The starting design is a helical minibinder of 82 residues that lays its third helix across a helix and neighbouring strands of the target, S-adenosylmethionine decarboxylase proenzyme. Every structure and outcome here is a computed prediction, and none comes from an experiment.

Target sequence: MAKTLGLHILADLYGVDADKIDRVEDIRELLEGAVKYANLTKISSHYYQFQPHGATGVVLLAESHISIHTWPEHGLATVDVYTCGDPSKAYRAMDYIITQLNPKRIDKQVHERGIVEEESNQSEAEKLRSILLQV

Starting binder: SSEERDREQERTFRLLHREVMRAATNPGTPPSTVESALDQLSRAVDRVENERLMRRLWSEYFDVFEEVQEIAERQAAEAAAQ

Predicted starting complex, target first:
């Protein structure tokens, strides 16, 4: 049986009011709120203010990360939430961000990362290979 | 059983989804009431224990959020045209 070690939730948020996403101060408040709302444990964060507007924010969490990039001139924010832990917390954080930014359109994707075989059984491919190599 | 729990949690989602749509499509509904209904829907998804079901319902919730925004924009445009 295969299992997934990580989940990557991506959202492109369109139609976001420019004044919500043009300054680092607003983005910091947004991500700190998301961390609190989702009951995540922040390790560190880093923010960058673009000129004349727009921001990047990254938060490293105990078992995940959150990042955001904004283009106020396009009303666009792109948000990444990656988790190696509890997927429900990742969705909760994304829900907070989406609710605060109030986008008109949401393009979302979810990707499983780090697919590995469970230790208790051989994979079907390993079992077949073993059979085919017997003399 | 976990199957009964999953069916009940999905049934709760469907009931709350209908309440969101009823509130959102009624032009007389205060925006705060629609926001509260959406919050109740997301909290119901947050309580889902089966991961596959939870992920599916989150996806549906975000689709509902987007639809509510579209409805609100249409209603505002209609009101401005009167």
């Amino acid at each position: 049986m295969a299992k997934t070690l990580g989940l990557h939730i991506l959202a492109d948020l369109y139609g976001v009011d420019a004044d919500k996403i043009d300054r680092v101060e607003d983005i910091r408040e947004l991500l700190e709120g998301a961390v609190k709302y989702a009951n995540l444990t922040k390790i560190s964060s880093h923010y960058y203010q673009f000129q004349p507007h727009g921001a990047t924010g990254v938060v490293l969490l105990a078992e995940s990360h959150i990042s955001i990039h904004t283009w106020p001139e396009h009303g666009l924010a792109t948000v990444d939430v990656y988790t190696c832990g509890d997927p429900s917390k990742a969705y909760r954080a994304m829900d907070y961000i989406i609710t605060q930014l109030n986008p008109k359109r949401i393009d979302k994707q979810v990707h499983e990362r780090g697919i590995v075989e469970e230790e208790s059984n051989q994979s079907e491919a390993e079992k077949l290979r073993s059979i085919l190599l017997q003399v | 059983s976990s199957e009964e729990r999953d069916r009940e949690q999905e049934r709760t989602f469907r009931l709350l989804h209908r309440e969101v749509m009823r509130a959102a499509t009624n032009p007389g509904t205060p925006p705060s009431t629609v926001e509260s209904a959406l919050d109740q829907l997301s909290r119901a998804v947050d309580r889902v224990e089966n991961e596959r079901l939870m992920r599916r319902l989150w996806s549906e919730y975000f689709d509902v959020f987007e639809e509510v925004q579209e409805i609100a924009e249409r209603q505002a445009a209609e009101a401005a045209a009167q």

The binder's third helix presents Met54, Trp58 and Phe65 to the target, among other side chains, while its second helix adds polar contacts from Ser42 and Asp46. Each trial makes one edit to the parent, meaning the best design so far.

The first trial changes the binder's phenylalanine 62 to leucine. The ring rests against the target's Met94, Asp95, Ile98 and Lys108. Is this edit expected to enhance affinity or reduce it?

Result: It is expected to reduce it greatly. No reliable pose emerges. Leucine is hydrophobic too, but probably cannot fill the space a broad ring does.

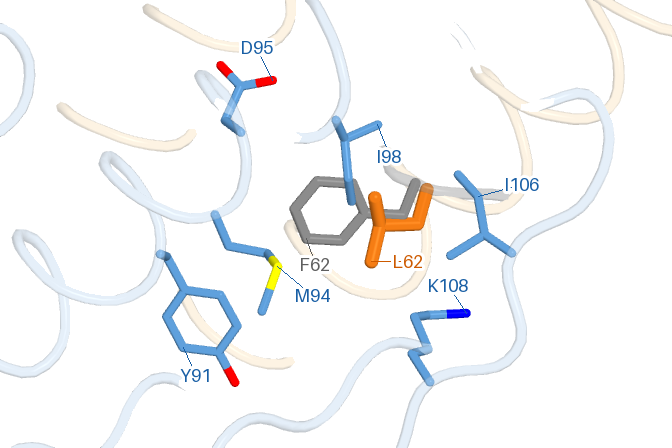
Phenylalanine 62 to leucine, overlaid on the parent's pose near target Met94, Ile98 and Lys108, with the old side chain gray, the new one orange and target residues blue. Each close-up shows one of several predicted models, with close polar atoms joined by dashes; the discussion ignores those that don't recur across predictions.

Next comes glutamate 73 to alanine. The glutamate lies against the target's Lys104 and forms a salt bridge with it. Is predicted binding diminished?

Result: Yes, severely. The variant cannot be placed with confidence, which suggests that this charge pair secures one end of the interface.

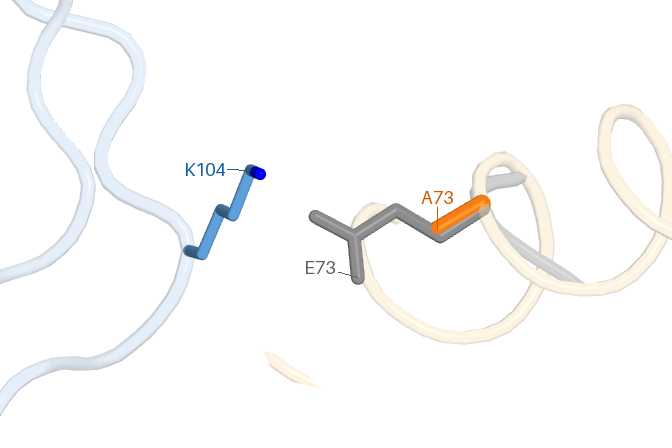
Glutamate 73 to alanine, overlaid on the parent's pose beside target Lys104.

Consider methionine 54 to glutamine. The methionine nestles against the target's Pro87, Ser88 and Tyr91. Does the variant outperform the parent in predicted binding?

Result: No, it underperforms badly, and its position on the target is uncertain. Glutamine has similar length, but its polar amide is likely a poor partner for proline and tyrosine rings.

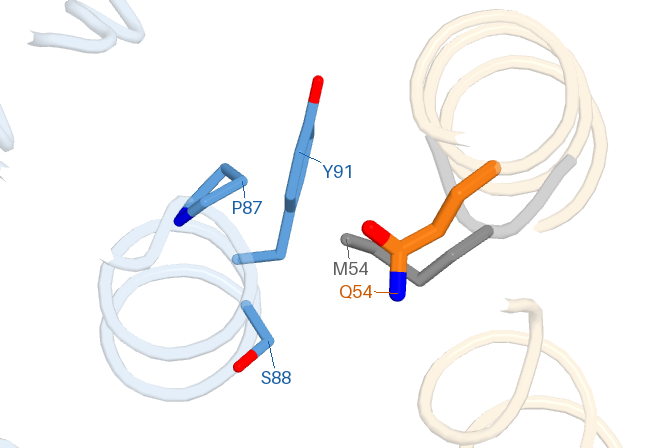
Methionine 54 to glutamine, with target Pro87, Ser88 and Tyr91.

Now take glutamine 69 to asparagine. The glutamine hydrogen-bonds to the target's Asn102 and leans on Lys104. Should we expect higher affinity or lower?

Result: Much higher, by the prediction. Asparagine keeps the bond to Asn102 and trades the Lys104 contact for a hydrogen bond to the backbone of Pro103. One carbon shorter, it seems to hold its amide just where this loop can use it. This variant becomes the parent.

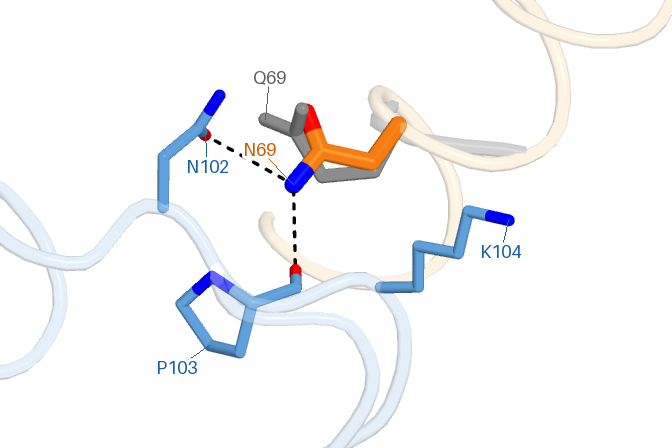
Glutamine 69 to asparagine, with target Asn102, Pro103 and Lys104.

On the binder's second helix, we change serine 42 to glycine. In the current parent, the serine only grazes the target's Asp95. Is modelled binding diminished?

Result: Yes, sharply, and no dependable pose is found. So light a contact hardly explains this; glycine's flexibility may unsettle the helix.

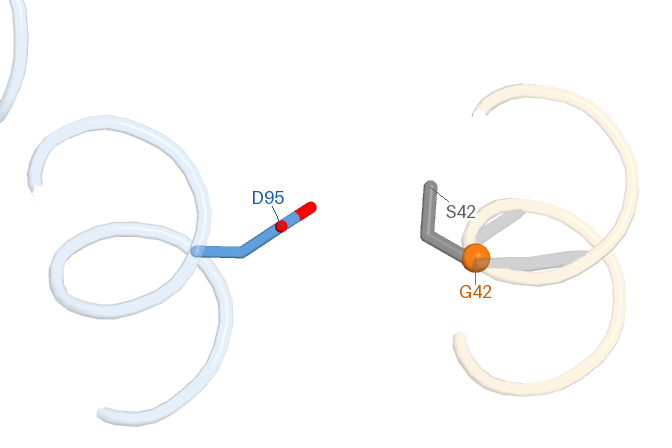
Serine 42 to glycine, overlaid on the parent's pose near target Asp95.

Back on the third helix, the edit is phenylalanine 65 to tryptophan. The phenylalanine covers the target's Ile98, Thr99 and Asn102. Is the variant predicted to outperform the parent?

Result: No, it falls far short. Tryptophan keeps Ile98 and Asn102 and reaches Pro103 and Ile106, but leaves Thr99. Elsewhere, the binder's Asn69 loses its bond to Asn102, and its Glu73 loses the salt bridge to Lys104. The larger ring apparently disrupts its polar neighbours.

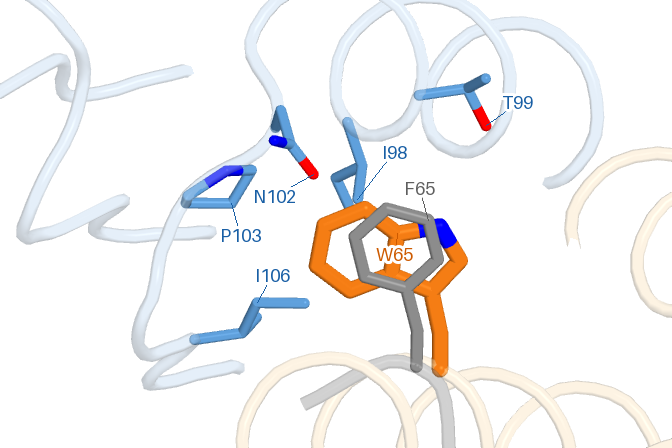
Phenylalanine 65 to tryptophan, with target Ile98, Thr99, Asn102, Pro103 and Ile106.

What about glutamate 35 to arginine? This second-helix glutamate has no lasting contact with the target. Is reversing its charge expected to enhance affinity or reduce it?

Result: It is expected to enhance it. Arginine just brushes the target's Asn102, too little to explain the gain, though a more favorable charge balance may contribute. The parent now carries both Arg35 and Asn69.

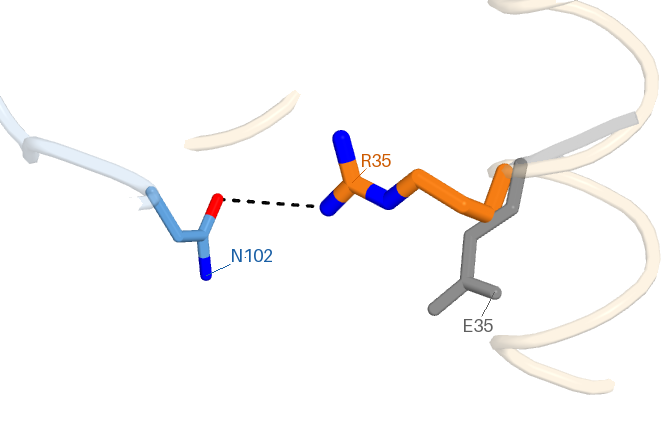
Glutamate 35 to arginine, with target Asn102.

Then comes arginine 55 to glutamate. The arginine lies along the target's Leu7 and Tyr91 and forms a salt bridge with Glu112. Is predicted binding diminished?

Result: Yes, drastically, with no convincing placement on the target. A negative charge facing Glu112 presumably turns attraction into repulsion.

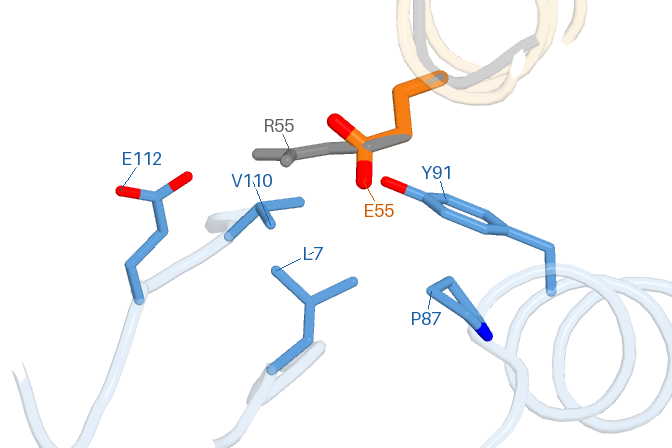
Arginine 55 to glutamate, overlaid on the parent's pose near target Leu7, Tyr91 and Glu112.

Suppose we change asparagine 69 to alanine. The asparagine hydrogen-bonds to the target's Asn102 and to the Pro103 backbone. Does the variant outperform the parent in the model?

Result: No, it underperforms by a wide margin. Alanine only skims Pro103 and Lys104, and the binder's Phe65 slips off Asn102. The earlier gain thus appears to need the amide, and not merely a smaller side chain.

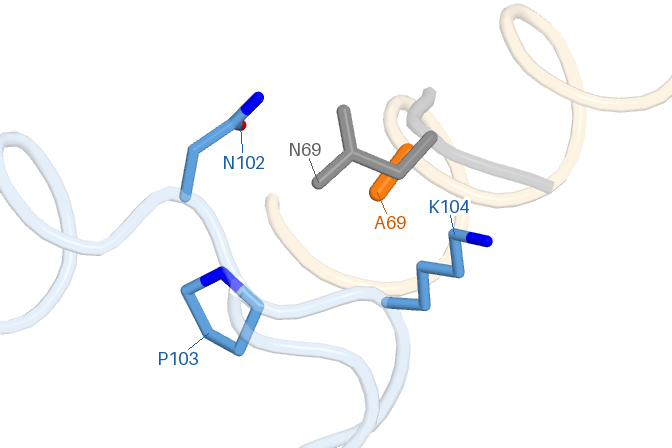
Asparagine 69 to alanine, with target Asn102, Pro103 and Lys104.

We turn to tryptophan 58 to phenylalanine. The tryptophan presses against Tyr91 and Asp95 on the target's helix. Is affinity expected to rise or fall?

Result: It is expected to fall steeply, and the pose becomes unreliable. Being aromatic seems insufficient here, perhaps because a single ring covers too little of the helix.

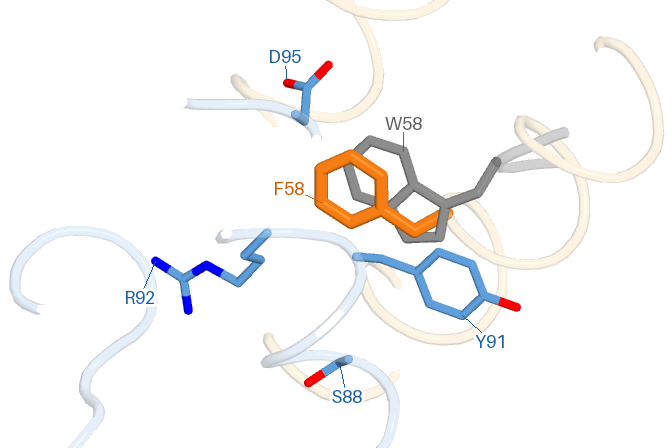
Tryptophan 58 to phenylalanine, with target Ser88, Tyr91, Arg92 and Asp95.

Another trial changes methionine 54 to leucine. The methionine still sits against the target's Pro87, Ser88 and Tyr91. Is computed binding diminished?

Result: Yes, heavily, and the model offers no trustworthy arrangement. Since polar glutamine and branched leucine both lose, the site probably favors a side chain that is both nonpolar and slender.

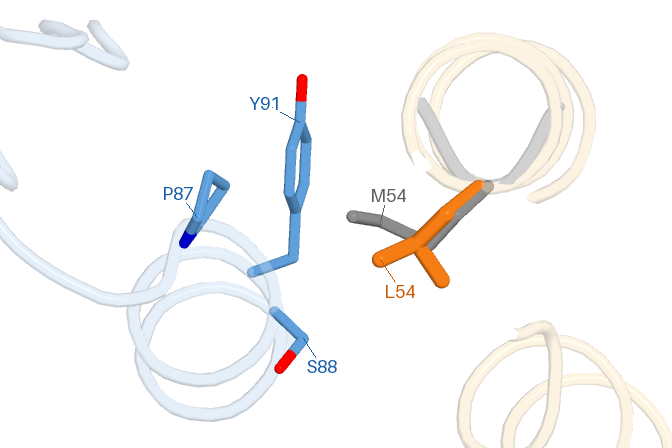
Methionine 54 to leucine, overlaid on the parent's pose near target Pro87, Ser88 and Tyr91.

Now try arginine 55 to lysine, replacing the side chain that meets the target's Leu7, Tyr91 and Glu112. Is this variant predicted to outperform the parent?

Result: No, it underperforms. Lysine keeps the Glu112 salt bridge and the Tyr91 contact, but touches Pro87 instead of Leu7. This loss is milder than with glutamate, suggesting that positive charge does much of the work and arginine's reach and flat tip add more.

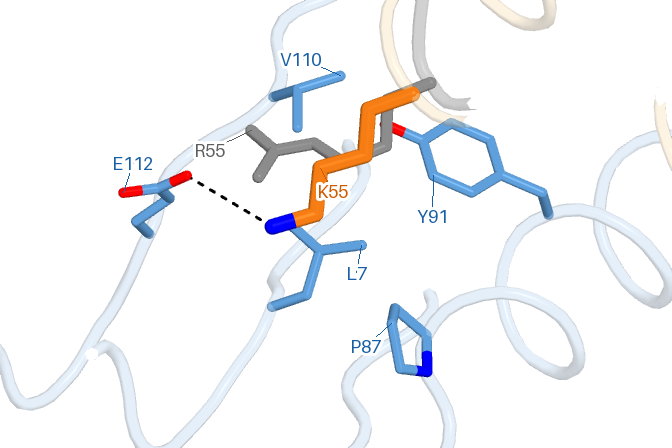
Arginine 55 to lysine, with target Leu7, Pro87, Tyr91 and Glu112.

Consider phenylalanine 62 to threonine, at the ring that meets the target's Met94, Asp95, Ile98 and Lys108. Is the edit expected to enhance affinity or reduce it?

Result: It is expected to reduce it greatly. Threonine contacts Ile106 and Lys108 and hydrogen-bonds to the lysine, but loses the target's helix. The binder's Trp58 shifts from Asp95 to the target's Ile9 and Met94, and its Arg55 picks up Val110. As with leucine, the missing ring is the likely cause, and the new contacts do not compensate.

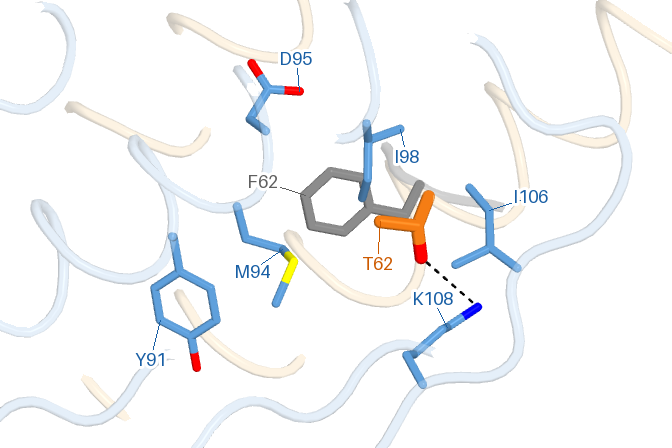
Phenylalanine 62 to threonine, with target Met94, Asp95, Ile98, Ile106 and Lys108.

Next door, we change aspartate 63 to alanine. The aspartate forms a salt bridge with the target's Lys108. Is predicted binding diminished?

Result: Yes, diminished. Alanine makes no persistent contact with the target, so the lost charge pair is the probable cost.

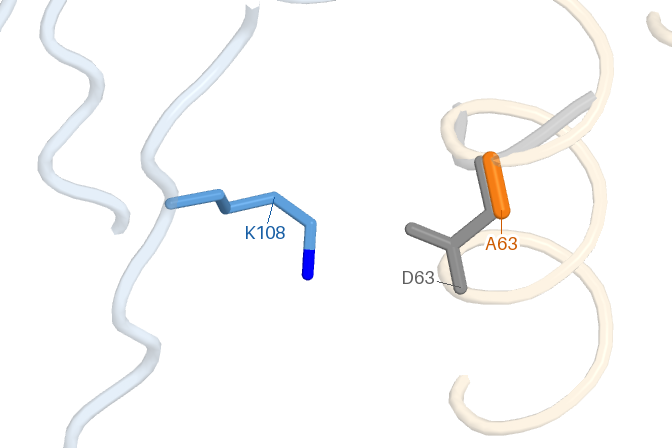
Aspartate 63 to alanine, with target Lys108.

Take aspartate 63 to glutamine, which puts a neutral amide in place of the acid paired with the target's Lys108. Does this variant outperform the parent in predicted binding?

Result: No, it does far worse and finds no settled pose. Both replacements remove the negative charge, which likely matters, but the contacts do not explain why glutamine costs more than alanine.

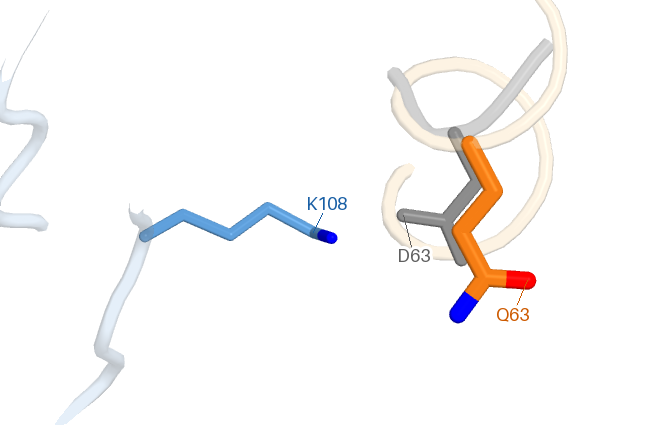
Aspartate 63 to glutamine, overlaid on the parent's pose beside target Lys108.

Now comes phenylalanine 65 to serine, at the ring lying over the target's Ile98, Thr99 and Asn102. Should we expect affinity to be enhanced or reduced?

Result: Strongly reduced, by the prediction. Serine scarcely reaches Ile98, and the binder's Asn69 loses its bond to Asn102. The binder's Arg35 gains packing against Thr99 and its Arg55 against Glu112, without making up the loss. With serine seemingly too small and tryptophan too large, this site appears sensitive to size.

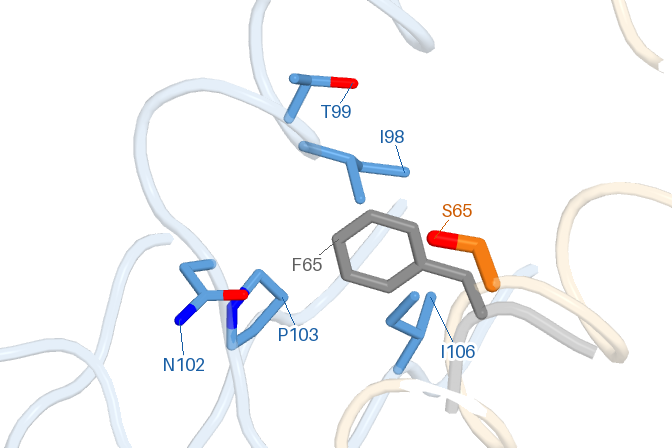
Phenylalanine 65 to serine, with target Ile98, Thr99 and Asn102.

What of asparagine 69 to aspartate? The parent's amide bonds to the target's Asn102 and the Pro103 backbone. Is modelled binding diminished?

Result: Yes, very much, and the pose is left in doubt. Aspartate has nearly the same shape but cannot donate a hydrogen bond, which the backbone carbonyl of Pro103 presumably requires.

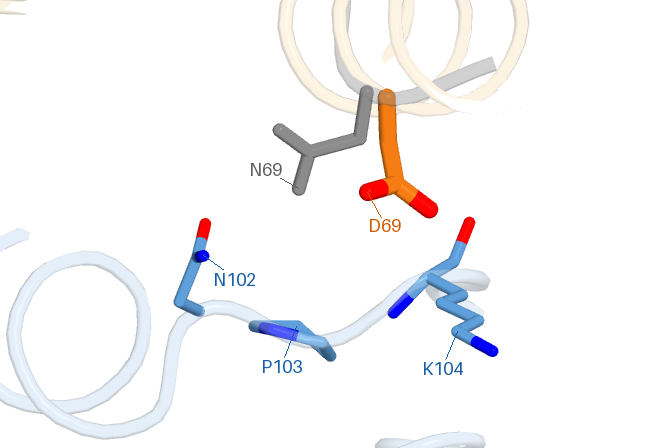
Asparagine 69 to aspartate, overlaid on the parent's pose near target Asn102, Pro103 and Lys104.

The best design overall carries glutamine 69 to asparagine and glutamate 35 to arginine. Its interface is modelled with confidence, and it is predicted to bind far better than the starting design.

Final binder: SSEERDREQERTFRLLHREVMRAATNPGTPPSTVRSALDQLSRAVDRVENERLMRRLWSEYFDVFEEVNEIAERQAAEAAAQ

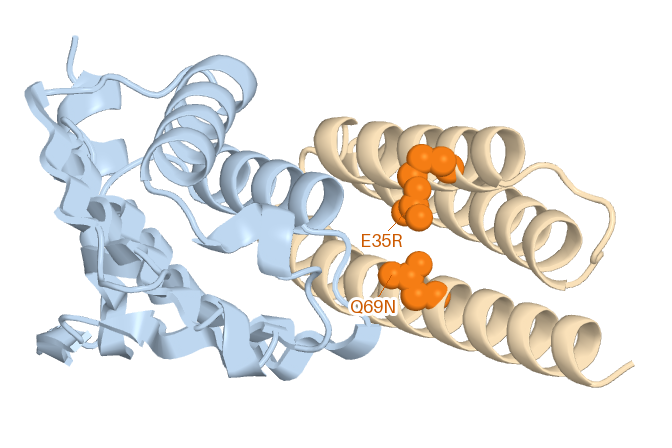
The final complex, with the target pale blue, the binder pale orange and the side chains that differ from the start as orange spheres.

So what does this target want? Along its helix from Pro87 to Thr99, the predictions favor closely fitted hydrophobic side chains on the binder: a slender methionine at 54, a broad tryptophan at 58, and phenylalanines at 62 and 65. Around these they favor complementary charges, with the binder's Arg55 facing the target's Glu112, Asp63 facing Lys108, and Glu73 facing Lys104. At the target's Asn102 and Pro103 loop, they favor a short amide that can donate a hydrogen bond, as Asn69 does. On the binder's second helix, they prefer arginine to glutamate at 35 and serine to glycine at 42, for less certain reasons.

The predictions argue against shrinking the aromatic rings, enlarging the one at 65, neutralizing or reversing the paired charges, and assuming that a chemically similar residue will fit equally well.